Designing a minibinder for a Pedobacter DUF4142 protein

The target, a DUF4142 domain-containing protein from Pedobacter, or possibly one domain of it: MSLQSIRIYVLMVAVLTATACKFQQNSPEEYFDQAALNTNDISRFGTYYFEGYQKYLKSTSGSGKVTSCEEYLKNSISRAENNLEKVKQLKQTTETRQMLEASIALHSYVLTSYKSEHLEIAKMIDMHEPEAQINQALTSLDNKPYNAFIDKYNKLWKLASKYAKDNKIEVEEMPF

The starting binder, 70 residues long: MSENRKKMDEFYMILLERAIKRLPDYSIDEIMDFVDEFKSKYGLKVPDDPEKFDELFEKLLEKFKKERGK

Structure prediction before any mutation:
């Protein structure tokens, strides 16, 4: 192997390693997807979470697997925990720090409420407690807990919308 | 409630109702996986074009069923 061939090989290896390092950095799209788009699964926070579950139960006339409301909520908790962990693993930069912090605050608040107020309501539904008691608990959820959620959700999406615009990230518009 | 939240809630219920009808033999966890995947891939906005929504919905529905073997 000639000295010329060795120099060419070393140069090509160096270019490949630099390119690989660059491609392994988090892209603006990854930041947006993990910090903002993945919050879509927690956007049903509050009364709509349970209205969706109850709508499903009324639609399943005994032909499918019936998941309890508590098991359904535990699965929702697991997904939110996984998404929170993904956001925590993103490298914070000057451009992304505020968006990532808002995403973490939102996920953490939702998880706290899922494990408390939401869990209590899920158990009431599974125990077939009186409809009036369940509705009272849902009304309480739609008050202070929902206001805290929507404030954090709106703060995140204001930051994420600016981040997407600044990085020319196209959010596909739903045409309906 | 903000106007953006109200629009998101309306779209969410439309998507969920359609998914429940089109995935009748699926568990609620599977139906919610589909709904969450749709929102993650296409975002959340009140639709202006029902035919485009139908197109995207059918496209994801076929992929979802194929991946789950149903």
């Amino acid at each position: 192997m000639s000295l010329q061939s060795i120099r060419i090989y070393v140069l090509m290896v160096a270019v490949l390693t630099a390119t690989a390092c660059k491609f392994q950095q988090n892209s603006p799209e990854e930041y947006f997807d993990q910090a903002a788009l993945n919050t879509n699964d927690i956007s049903r926070f509050g009364t709509y979470y349970f209205e969706g579950y109850q709508k499903y139960l009324k639609s399943t006339s005994g032909s499918g697997k019936v998941t309890s409301c508590e098991e359904y909520l535990k699965n929702s908790i697991s997904r939110a925990e996984n998404n929170l962990e993904k956001v925590k693993q993103l490298k914070q930069t000057t451009e992304t720090r505020q968006m990532l912090e808002a995403s973490i605050a939102l996920h953490s608040y939702v998880l706290t409420s899922y494990k408390s107020e939401h869990l209590e309501i899920a158990k009431m539904i599974d125990m077939h407690e009186p409809e009036a008691q369940i509705n009272q608990a849902l009304t309480s959820l739609d008050n202070k807990p929902y206001n805290a959620f929507i404030d954090k959700y709106n703060k995140l999406w204001k930051l994420a919308s600016k981040y997407a615009k600044d990085n020319k990230i196209e959010v596909e518009e739903m045409p309906f | 409630m903000s106007e953006n939240r109200k629009k998101m809630d309306e779209f969410y219920m439309i998507l969920l109702e359609r998914a429940i009808k089109r995935l009748p033999d699926y568990s609620i966890d599977e139906i919610m996986d589909f709904v969450d995947e749709f929102k993650s891939k296409y975002g959340l906005k009140v639709p202006d074009d029902p035919e485009k929504f139908d197109e995207l919905f059918e496209k994801l529905l076929e992929k979802f069923k194929k991946e789950r073997g149903k």

The site is mostly helical. Binder helix 1 runs past target Y146, Y48, E51, K55 and Y56, while helix 2 faces target N40, D41, R44, Y72, N75 and R79. The end of helix 2 and the start of helix 3 meet the target's tail, E173 to F176. All structures and binding effects here are inferred by computation, not measured. Each trial is compared with the parent, the best design so far, and swaps always refer to the binder.

Trial 1. D9H+Y12F+S27T+D48S is predicted to stabilize the complex and becomes the parent. On helix 1, H9 keeps the aspartate's packing against target Y48 and adds a hydrogen bond to target E51, plausibly a better neighbor for histidine than for another acid. F12 gives up a hydrogen bond to target R44 but still rests against it. T27 has no steady contact, and S48 lacks the old backbone bond to target F176. The pose shifts, and no one swap can take the credit.

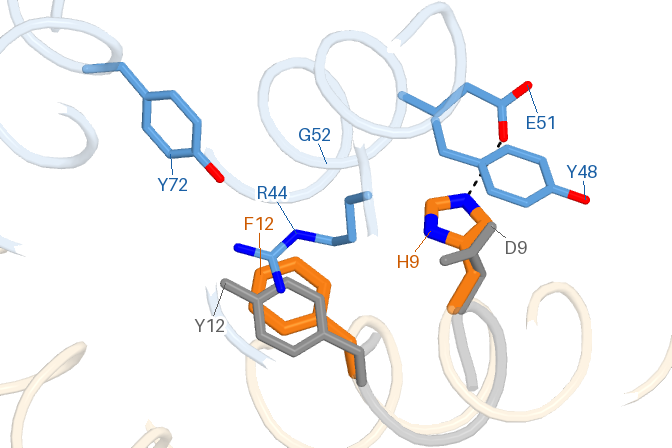
D9H and Y12F near target R44, Y48 and E51, with the old binder laid onto the new pose; old side chains are gray, new ones orange and target residues blue. In every panel, a dashed line is a polar contact in that particular model; only those that persist from model to model count as bonds in the text.

Trial 2. With R5K+K6R+H9D+I28E, computed binding goes down sharply, and the model cannot place the binder reliably. In the parent, R5 hydrogen-bonds to target Y146 and the backbone of target S43 and F45, a network lysine would struggle to reproduce. H9D removes the partner of target E51, and I28E brings charge to target Y56 and Y72. Any of these could matter; K6 only grazed the target.

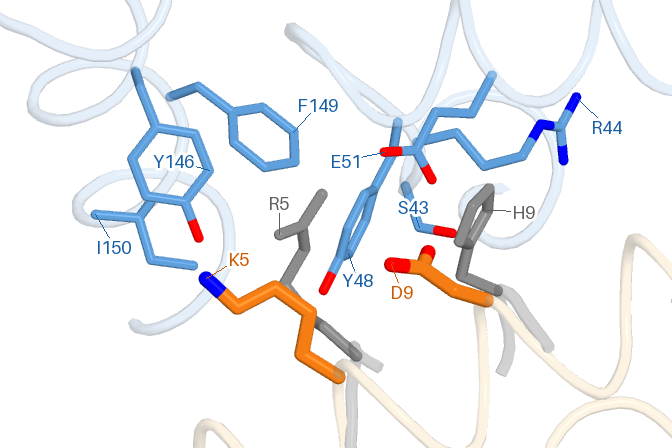
R5K and H9D near target S43, Y48, E51 and Y146, with the variant laid onto the parent's pose.

Trial 3. M13E+G43H+P47R+D49L is far less likely to bind, by the model, and yields no trustworthy pose. M13 lay against target E51 and K55, so glutamate there may be repelled by E51. The other positions had little or no contact, though replacing glycine and proline could disturb the binder's own shape.

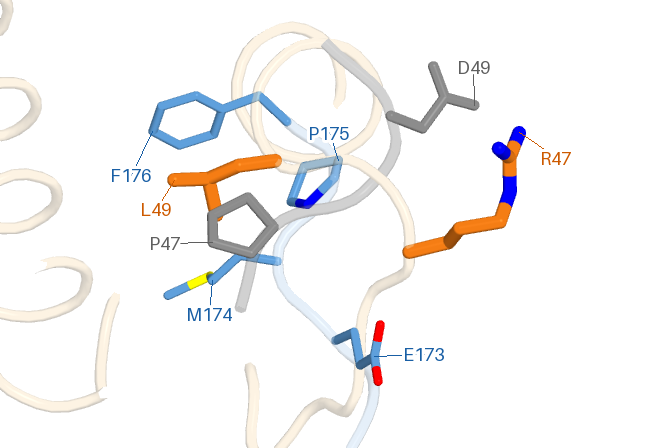
P47R and D49L near target E173 to F176, with the variant laid onto the parent's pose.

Trial 4. F53I is predicted to be harmful. In this parent, F53 on helix 3 has no steady target contact, and isoleucine merely brushes target F176. Elsewhere, the backbone of binder M32 loses its hydrogen bond to target R79. The cost may be indirect, perhaps through packing within the binder.

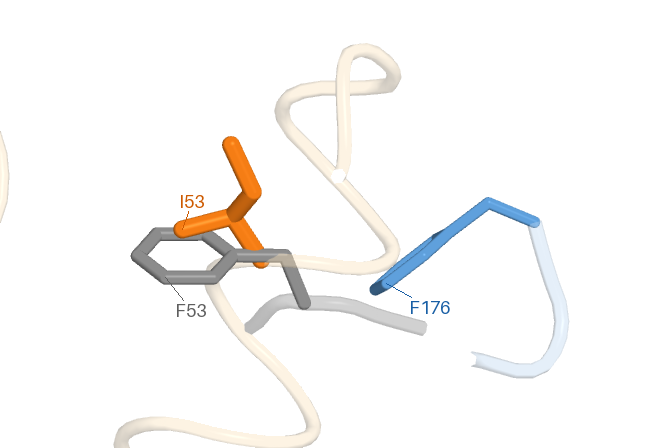
F53I near target F176, with the old binder laid onto the new pose.

Trial 5. F38V+K45R+P50M+F53Y is inferior by the score. K45 lay along target E172 and E173, whereas arginine keeps only E172. The other positions make no steady contact before or after. Binder M32 again loses its bond to target R79, but the contacts single out no cause.

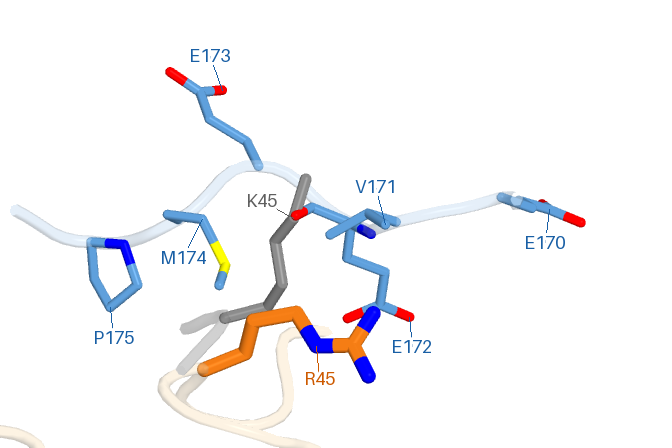
K45R beside target E170 to P175.

Trial 6. R5E+F12Y+D29A+K52Y is predicted to destabilize the complex severely, leaving its arrangement uncertain. Glutamate cannot donate the hydrogen bonds R5 gave to the target backbone, and alanine cannot keep D29's side-chain bond to target N75. Those seem likelier causes than restoring the original Y12 or changing K52, which had no steady contact.

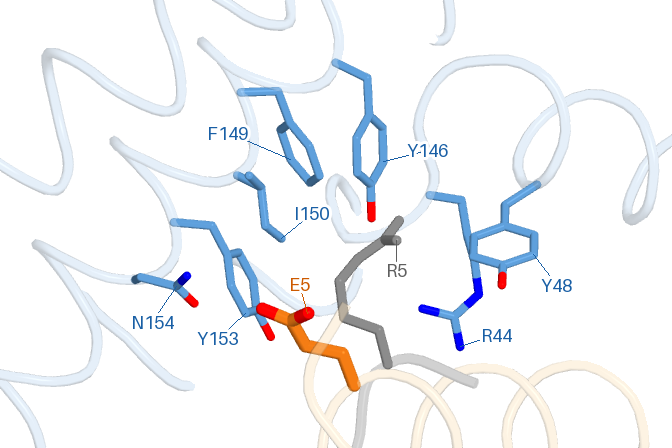
R5E near target R44, Y48, Y146 and F149.

Trial 7. H9F+F11W+E17D+D36Y sends computed binding far down, with no dependable pose. Phenylalanine cannot hydrogen-bond to target E51, and tryptophan adds bulk where F11 met target M174 and F176. E17D shortens the salt-bridge partner of target K55, while D36Y removes that of target R79. The blame cannot be divided.

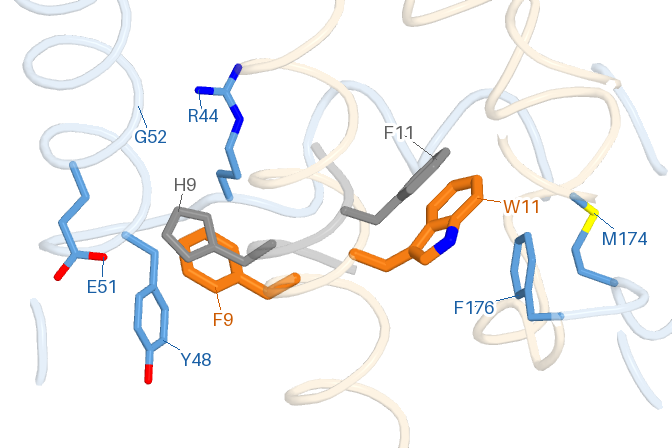
H9F and F11W near target Y48, E51, M174 and F176.

Trial 8. N4F+I28V+M32L+P47L is superior by the score and is carried forward. N4 on helix 1 had no steady contact, but phenylalanine lies against target E173, M174 and P175, offering the tail a broad nonpolar face. V28 retains isoleucine's contacts with target Y56, Y72 and N75. Position 32 moves from target R79 to Y72, whose ring should suit leucine, and L47 stays clear. As the pose shifts, binder F11 leaves the tail and binder D29 loses its bond to target N75. The gain belongs to the swaps as a group.

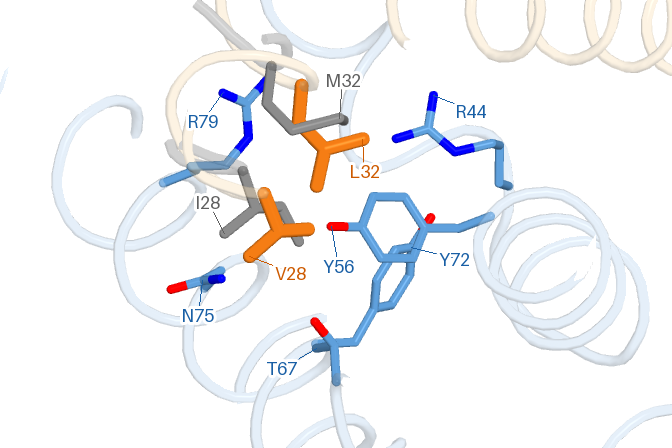
I28V and M32L near target Y56, Y72, N75 and R79.

Trial 9. K39M is predicted to be helpful and gives the new parent. The lysine on helix 2 sat close to target R44, positive against positive. Methionine removes that charge and packs against target N40, so relief of repulsion is a reasonable explanation. Binder M1 also gains contact with target Y153.

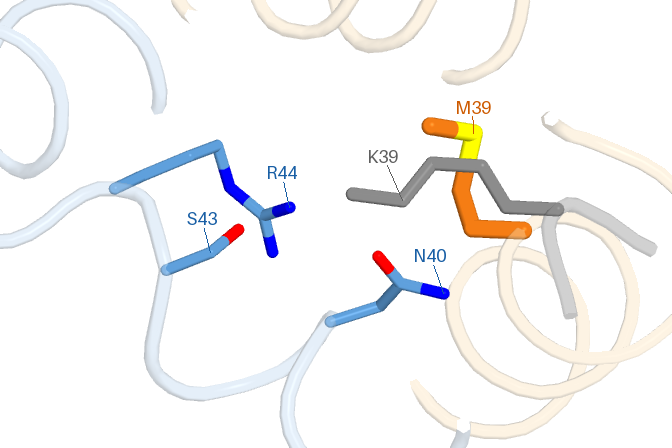
K39M beside target N40, S43 and R44.

Trial 10. D29V makes the design much less likely to bind, by the model. Aspartate only grazed target N75 and valine packs against it, yet the pose shifts, and binder L16 and E17 stop packing on target K55. That rearrangement may outweigh the local gain.

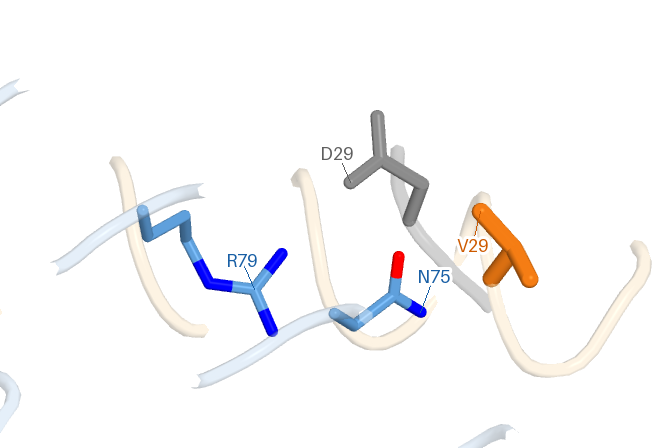
D29V near target N75 and R79.

Trial 11. R5L+I20K+D29V+L44H is predicted to be very harmful. L5 touches target S43 and Y153 but forfeits arginine's hydrogen bonds. I20 fitted against target Y56, S59 and T60; lysine bonds to the backbone of Y56 but loses T60 and charges a previously nonpolar contact. H44 settles against target L37, and V29 hardly engages. Several swaps could be responsible.

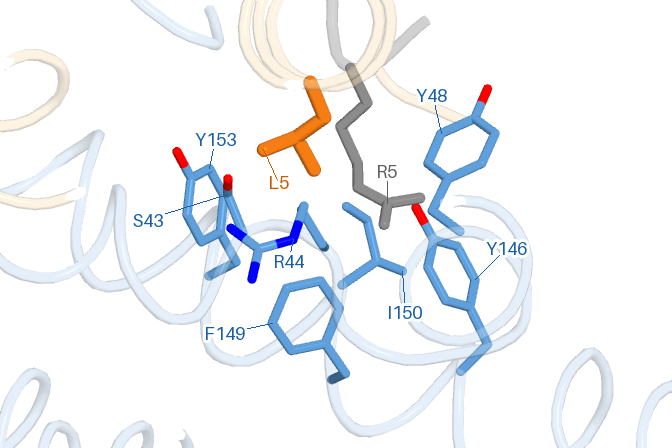
R5L near target S43, Y48, Y146 and Y153.

Trial 12. Computed binding goes down steeply for K6W+L16R+E17D+I20W, and no reliable pose emerges. L16 packed on target K55 and Y56, so arginine would put like charges together. Tryptophan may be too large for I20's place beside target Y56, and the shorter D17 may not reach target K55. Position 6 was peripheral.

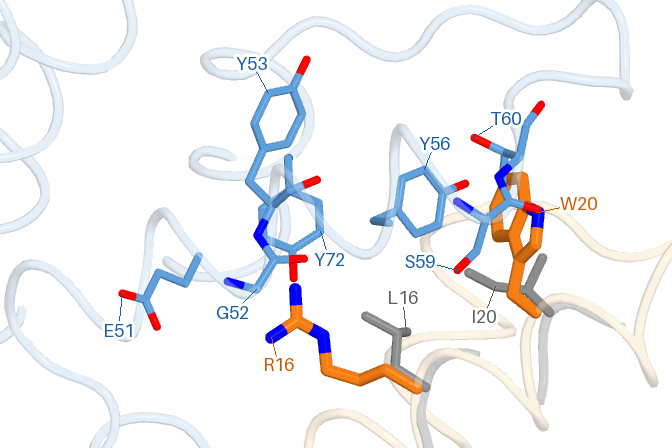
L16R and I20W near target Y56, S59 and T60, with the variant laid onto the parent's pose.

Trial 13. M8P+D29N+L32E+M39F is far inferior by the score. E32 trades leucine's packing on target Y72 for a salt bridge to target R44 and hydrogen bonds to target Y56 and Y72. N29 bonds to target N75, F39 stays on target N40, and P8 reaches target F149, I150 and Y153. These attractive contacts belong to a different pose, however, and proline may distort helix 1.

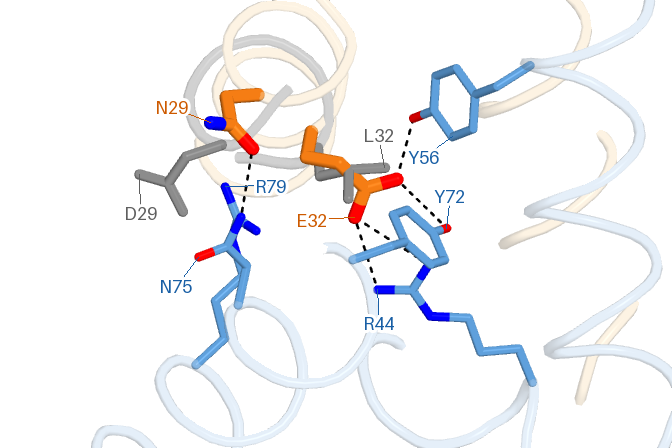
L32E and D29N near target R44, Y56, Y72 and N75.

Trial 14. R5L+M8Q+R22G+D29V leaves computed binding about level, so the parent stays. L5 exchanges arginine's hydrogen bonds for packing on target F149 and Y153. Where M8 only brushed target N40, Q8 hydrogen-bonds to both N40 and S43, possibly compensating. G22 has no steady contact and V29 very little. Evidently R5 is replaceable in some settings, and the penalty for D29V depends on its company.

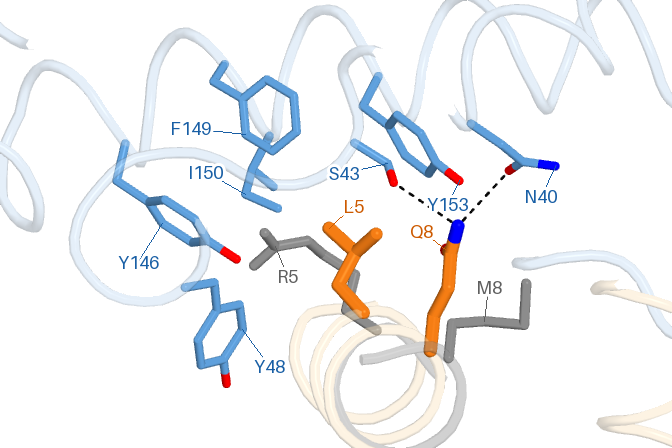
R5L and M8Q near target N40, S43, F149 and Y153.

Trial 15. R5Y+L16I+L44F+S48T is predicted to destabilize the complex. Y5 keeps the bonds to the target backbone and packs more widely among the aromatics, though it loses the hydrogen bond to target Y146. I16 preserves leucine's contacts, F44 reaches target L37, W157, V171 and E172, and T48 meets target E172. Meanwhile, binder M1 comes off target Y153 and P175. The contacts do not clearly explain the decline.

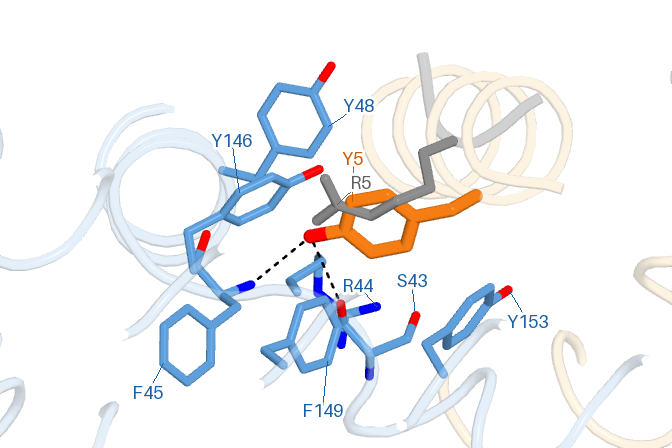
R5Y near target S43, F45, Y48 and Y146.

Trial 16. D25N is predicted to be harmless but brings no clear gain, and is not kept. Neither side chain at this loop position touches the target steadily, so its charge seems to matter little.

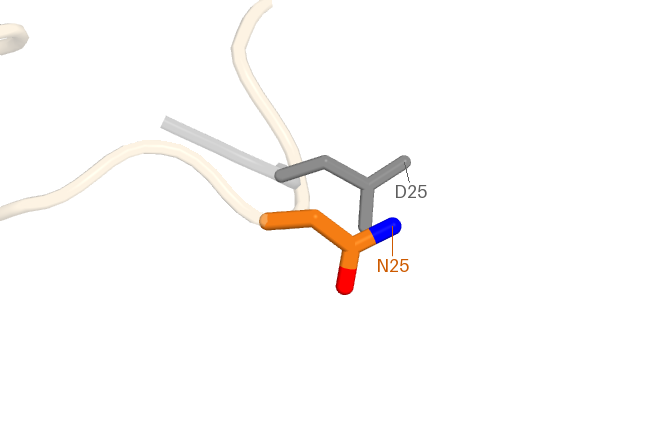
D25N, with no target residue close enough to be drawn.

Trial 17. R22E is about as likely to bind as the parent, by the model, and is also set aside. This helix 1 position has no steady contact with either residue, which probably explains why reversing its charge is tolerated.

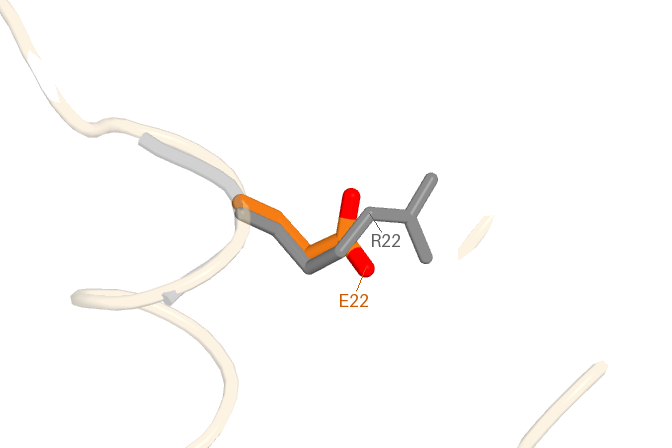
R22E, with no target residue close enough to be drawn.

The best design is that of trial 9, carrying N4F+D9H+Y12F+S27T+I28V+M32L+K39M+P47L+D48S. It has a confidently modelled interface and is predicted to bind far better than the start.

Its sequence: MSEFRKKMHEFFMILLERAIKRLPDYTVDEILDFVDEFMSKYGLKVLSDPEKFDELFEKLLEKFKKERGK

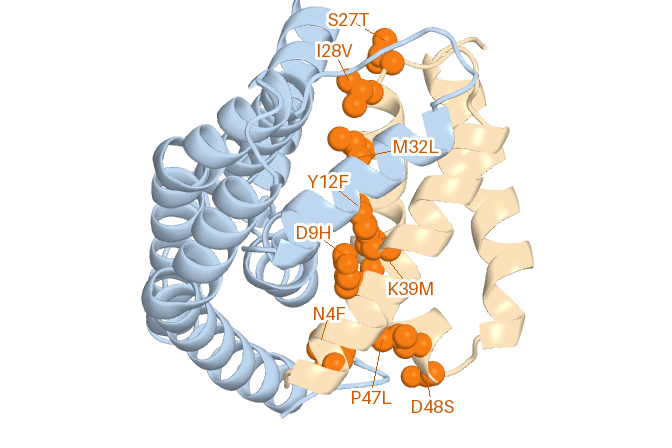
The final complex, with the target pale blue, the binder pale orange and side chains that differ from the start as orange spheres.

The predictions favor a binder that grips this target with helices 1 and 2. On helix 1, they favor nonpolar M1 and F4 against the target's tail, R5 bonding to the backbone of target S43 and F45, and H9 donating a hydrogen bond to target E51. F12 covers target R44, while medium-sized nonpolar residues at 13, 16 and 20 line target K55 and Y56, and E17 pairs with K55. On helix 2, they favor aliphatic V28 and L32 against target Y56 and Y72, acidic D33 and D36 facing the target's arginines, and neutral M39 by target N40. Most of these preferences are inferred from grouped swaps or from contacts left unchanged; K39M is the one isolated gain.

The predictions argue against positive charge beside target R44 and, less directly, against new charges at binder positions 13, 16, 20, 28 and 32 or proline within helix 1. Binder D29 and F53 are safer left alone despite their sparse contacts, whereas positions 22 and 25 tolerate the changes tried. Extra contacts alone do not ensure better predicted binding, particularly when the pose moves to make them.